Recognition of a bacterial multi-ubiquitin domain-containing protein by a minibinder

The binder covers a patch of strands, loops and a short helix on a bacterial multi-ubiquitin domain-containing protein, where acidic side chains lie among exposed backbone groups and a few nonpolar residues.

Target sequence: MAKDDNNGHRGGNPGQGGNPGQGGGGGSDHTVTIIVEGTAHEWTKKEITYDEVVTLEVSDYAQHPEITYSVTYKKGQGNKPEGDLAKGESVKVKDGMIFNVSETGQS

Starting sequence of the 92-residue binder: SLSRKEVVKGYQEVINIYKKNGLDLREGILSPKDKEIFQYLKGKYKDYVNNGASADELEKIYLKVKKMVFYLIKKYPKKILLFKIKKLLKNN

Binder helix 1 meets target T39, A40, L56 and E57, and the following loop reaches target S59, D60, I67 and E103. Helix 2 lies across target E37, G38, I98 and N100 and also contacts E57. All structures and effects here come from comparing computed models, and none is measured. Each candidate is judged against the parent sequence, the best design up to that point.

When K46->N is applied, predicted binding weakens sharply. In the parent sequence, K46 on helix 2 rests against target E37 and G38 and forms a salt bridge with E37. Asparagine is shorter and neutral, so it probably forfeits that pairing, and the candidate has no reliable modelled placement.

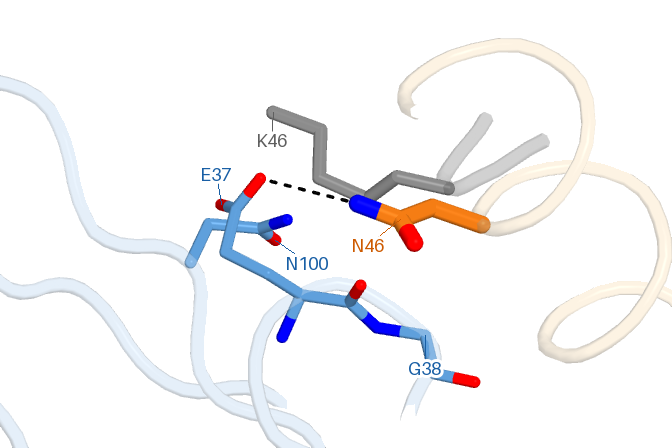
K46->N near target E37, G38 and N100, with the old side chain gray, the new one orange and target residues blue. Throughout, dashed lines are the polar contacts of just the one model drawn; the text follows the consensus of the predictions, so the two can differ.

The binding prediction for Y11->A is a large loss. Y11, on helix 1, only grazes target G38 and T39, yet without it no dependable complex emerges. Such light contact does not explain the result, although the ring may help support the binder's own helices.

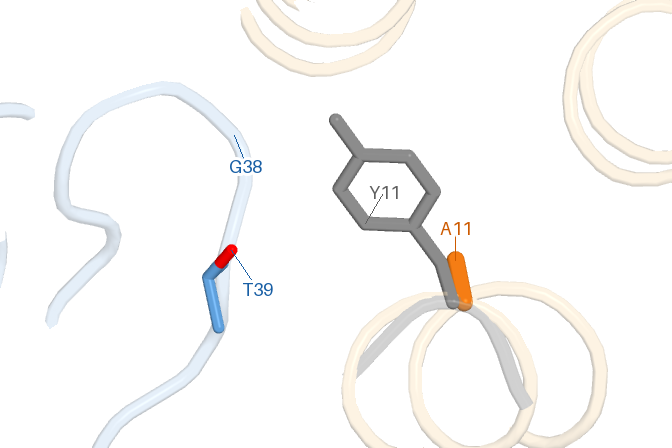
Y11->A laid onto the parent's pose, beside target G38 and T39.

For the N50->V variant, the interface is predicted to bind far worse. N50 on helix 2 lies against target I98 and hydrogen-bonds to target N100. Valine's side chain cannot make that bond, which may be why this candidate's position on the target becomes uncertain.

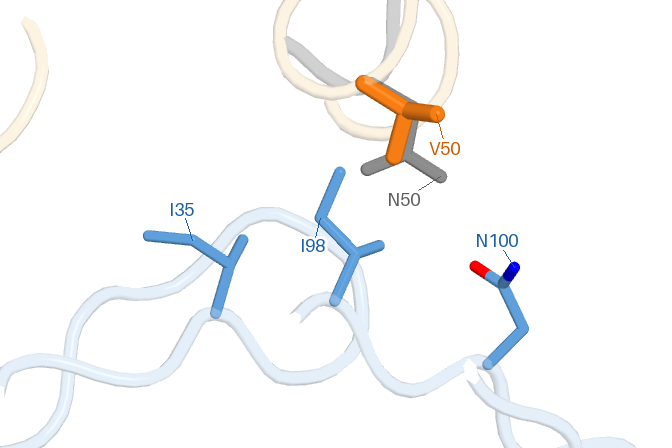
N50->V laid onto the parent's pose, with target I35, I98 and N100.

If K19->R + K46->M were made, binding would be expected to suffer badly. K19 on helix 1 hydrogen-bonds to the backbone of target L56 and E57. Arginine reshapes that donor, while methionine removes the charge facing target E37. No clear binding mode remains, and either mutation could be responsible.

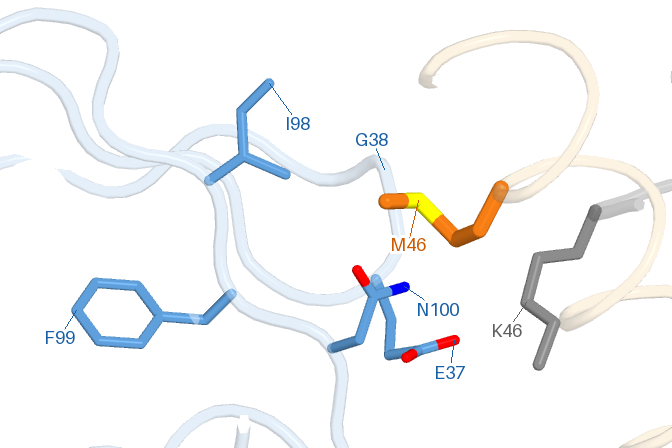
K46->M among target E37, G38, I98 and N100.

Q12->I + Y45->L yields a binder predicted to grip far less firmly than the parent sequence. Q12 on helix 1 touches target T39 and hydrogen-bonds to the backbone of A40, while Y45 on helix 2 brushes target G38. The candidate cannot be placed with confidence, perhaps for want of the amide, the ring or both.

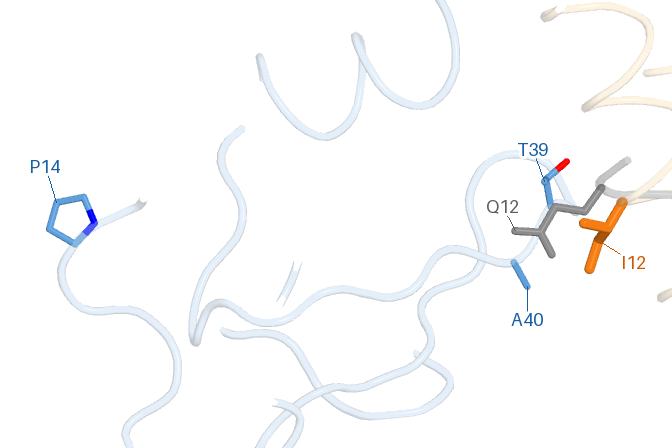
Q12->I beside target T39 and A40.

With K46->Q applied, modelled contact with the target weakens greatly. Glutamine reaches farther than asparagine and can donate hydrogen bonds, yet it too gives no settled complex. This suggests that polarity alone cannot replace the salt bridge to target E37.

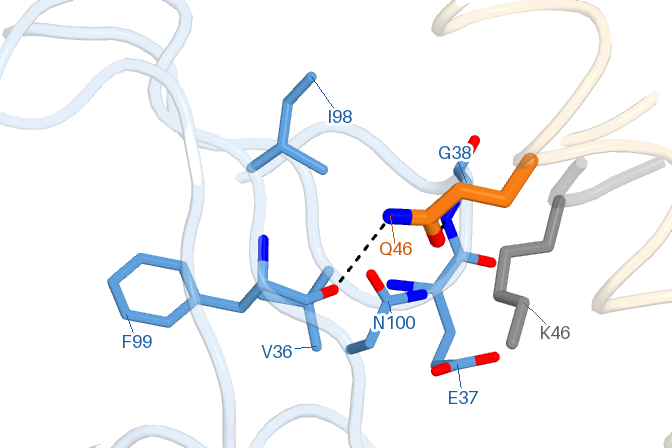
K46->Q with target E37, G38, I98 and N100.

The computed verdict on K46->R is a gain in binding. Arginine keeps lysine's packing against target E37 and G38 and its salt bridge to E37. The unchanged contacts do not explain the gain, but the broad guanidinium group may engage the carboxylate more favorably. R46 enters the parent sequence.

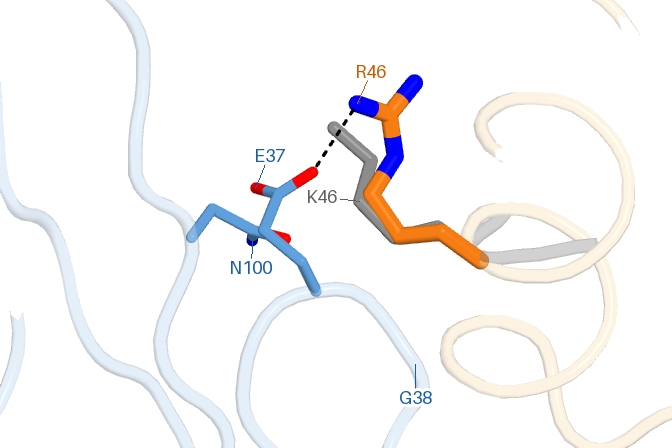
K46->R facing target E37, G38 and N100.

For Y11->F + Y45->F, the modelled interface binds far worse. Both binder tyrosines skim target G38, and Y11 also skims T39. Only their hydroxyls are removed, yet the binder loses its defined placement. One or both hydroxyls may matter in a way these faint contacts do not reveal.

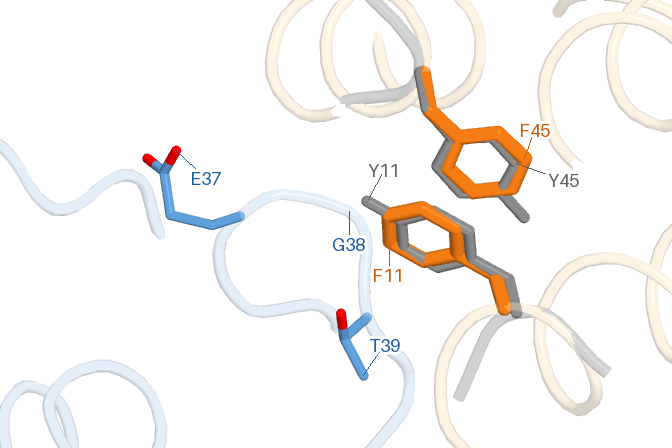
Y11->F + Y45->F laid onto the parent's pose, near target E37, G38 and T39.

Were D24->L + N50->T introduced, predicted binding would be severely compromised. D24 in the binder loop hydrogen-bonds to target S59, as N50 does to target N100. Leucine cannot replace the first bond, and threonine may be too short for the second. The resulting complex is uncertain, and the two effects cannot be separated.

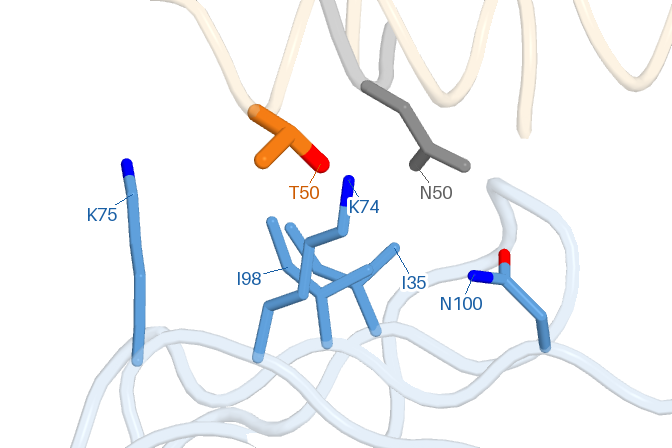
N50->T near target I35, I98 and N100.

Q12->M + V49->F gives a binder expected to hold the target much less firmly. M12 rests on target A40 but lacks glutamine's backbone hydrogen bond and T39 contact. On helix 2, F49 keeps valine's contact with target G38 and adds I35. Elsewhere, binder E27 comes to lie against target H64, while R46 loses its packing on G38. The added contacts apparently fail to repay those lost.

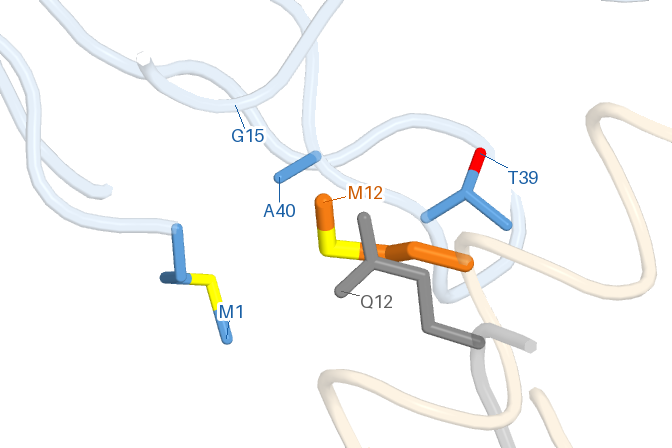
Q12->M next to target T39 and A40.

When E27->R + K42->R is applied, binding is predicted to fall steeply. E27 in the binder loop only brushes target H64, whereas K42 on helix 2 forms a salt bridge with target E57. No convincing arrangement survives the pair, so extra positive charge does not automatically suit this acidic surface.

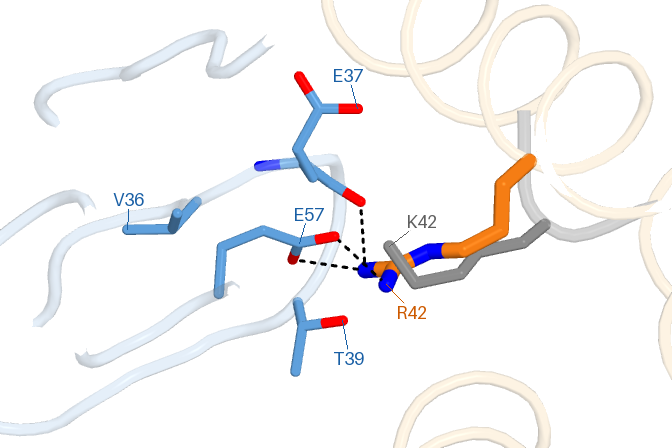
K42->R with target E37, T39 and E57.

The prediction for D24->N is a heavy loss of binding. Asparagine is about the size of aspartate and could in principle still hydrogen-bond to target S59, yet the candidate finds no definite seat. The carboxylate may be needed as a stronger acceptor or to shape the binder loop.

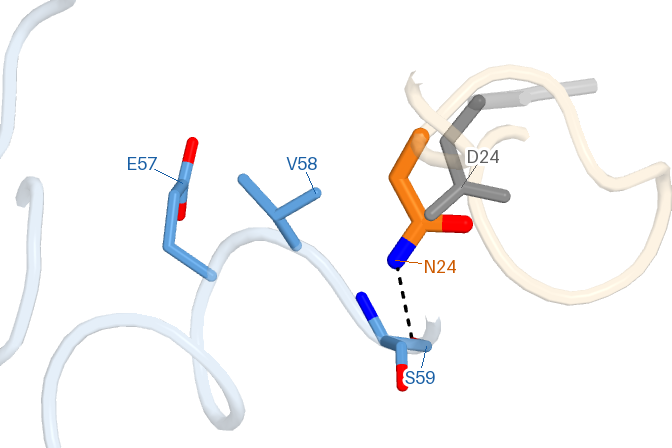
D24->N beside target E57, V58 and S59.

For the L25->Y + K78->L variant, the interface is computed to bind far better. In the loop, L25 touches target D60, whereas Y25 covers both S59 and D60, and neighboring D24 gains a hydrogen bond to the S59 backbone. Position 78, on binder helix 4, makes no lasting target contact before or after. A better-seated loop is a plausible explanation, though neither mutation is tested alone. Both are carried forward.

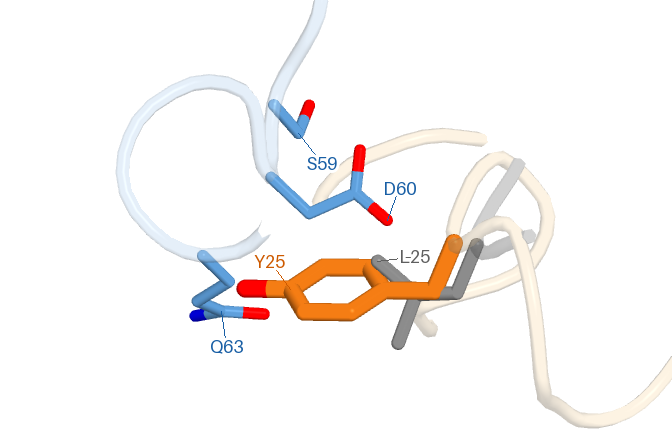
L25->Y against target S59, D60 and Q63.

If I15->M + Y45->P were made, binding would be expected to deteriorate greatly. I15 on helix 1 lightly touches target T39, and Y45 now sits against target G38. Proline removes the ring and tends to break helices, which could explain the lack of a reliable complex, but this pair does not isolate its effect.

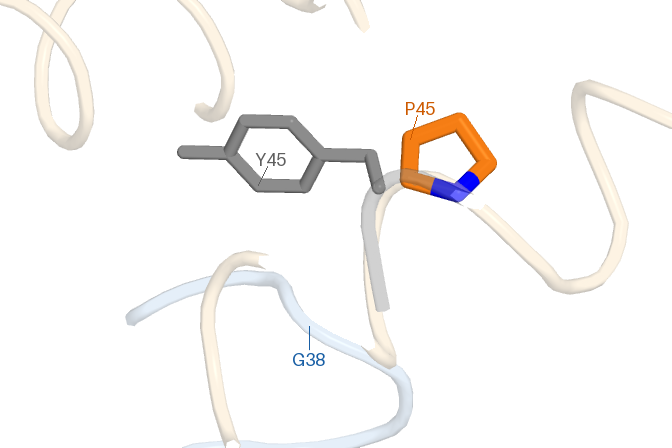
Y45->P laid onto the parent's pose, next to target G38.

K19->G produces a binder with a far weaker predicted grip than the parent sequence. Lysine donates hydrogen bonds to the backbone of target L56 and E57, while glycine makes no persistent contact. Losing that anchor is the likely cause, and glycine may also loosen helix 1.

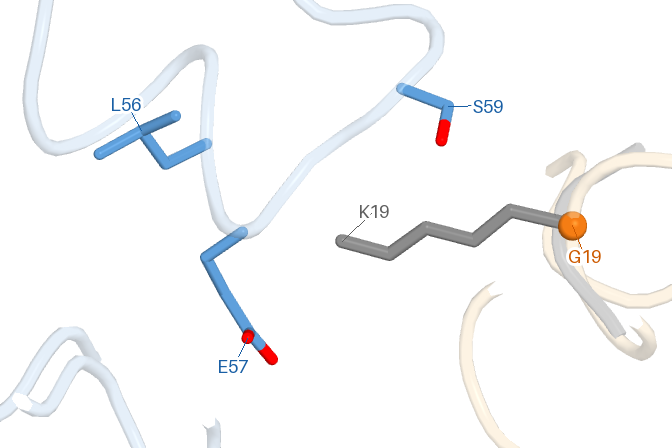
K19->G opposite target L56, E57 and S59.

With I15->M + Y48->A applied, predicted binding strengthens. M15 grazes target T39 just as isoleucine does, and position 48 on helix 2 has no consistent target contact in either form, so the contacts leave the gain unexplained. Both mutations join the parent sequence. The result also points toward proline as the trouble in the earlier pair containing M15.

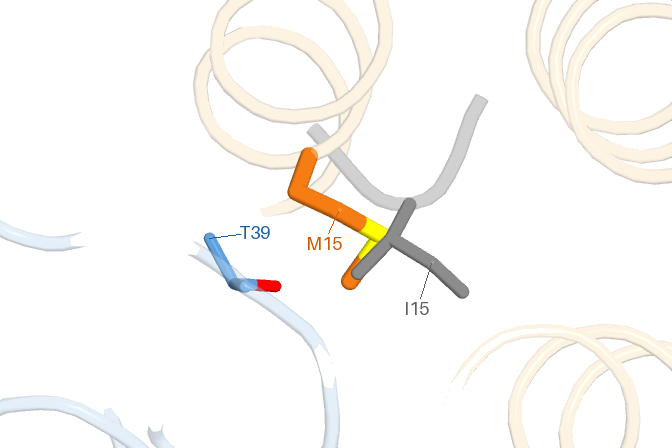
I15->M near target T39.

The computed call for Q12->L + V49->N is a large loss of binding. Leucine cannot reproduce glutamine's hydrogen bond to the backbone of target A40, and asparagine puts a polar group where valine fits against target G38. Either could account for the candidate's ill-defined placement.

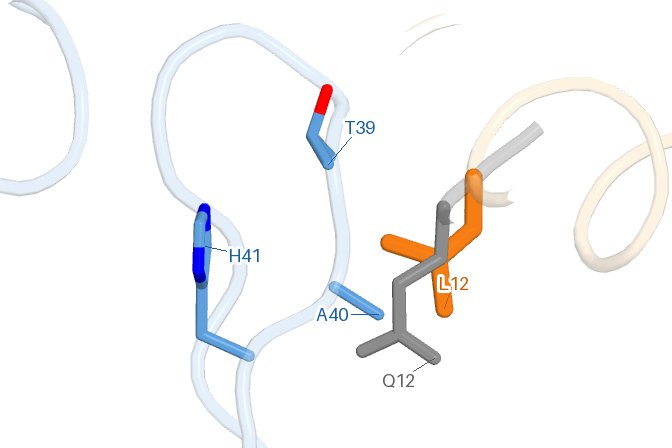
Q12->L with target T39, A40 and H41.

The best design overall carries I15->M + L25->Y + K46->R + Y48->A + K78->L. It has a confidently modelled interface and is predicted to bind far better than the start.

Final sequence: SLSRKEVVKGYQEVMNIYKKNGLDYREGILSPKDKEIFQYLKGKYRDAVNNGASADELEKIYLKVKKMVFYLIKKYPLKILLFKIKKLLKNN

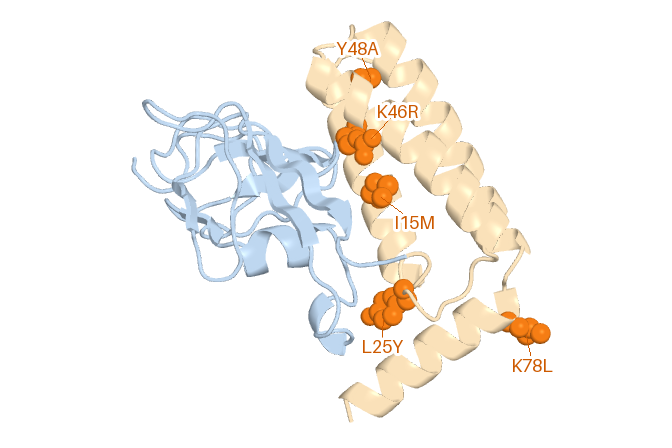
The final complex, with the target pale blue, the binder pale orange and side chains that differ from the start as orange spheres.

The predictions favor a binder with precisely placed polar groups. Position 46 calls for a positive charge facing target E37, preferably arginine. Single mutations also support lysine at 19 for the backbone of target L56 and E57, aspartate at 24 for target S59, and asparagine at 50 for target N100. Glutamine at 12, bonding to the target A40 backbone, and lysine at 42, pairing with target E57, are supported only by double mutations. Binder R26 forms a salt bridge with target E103 but is never varied.

Around these groups, the preferred design sets tyrosines at 11 and 45 and a compact valine at 49 against target G38 and T39, with another tyrosine at 25 over target S59 and D60. Of these, only position 11 is tested alone. The predictions argue against neutralizing positions 24 or 46, trading hydrogen-bonding side chains for nonpolar ones, trimming the interface tyrosines, or putting proline in helix 2.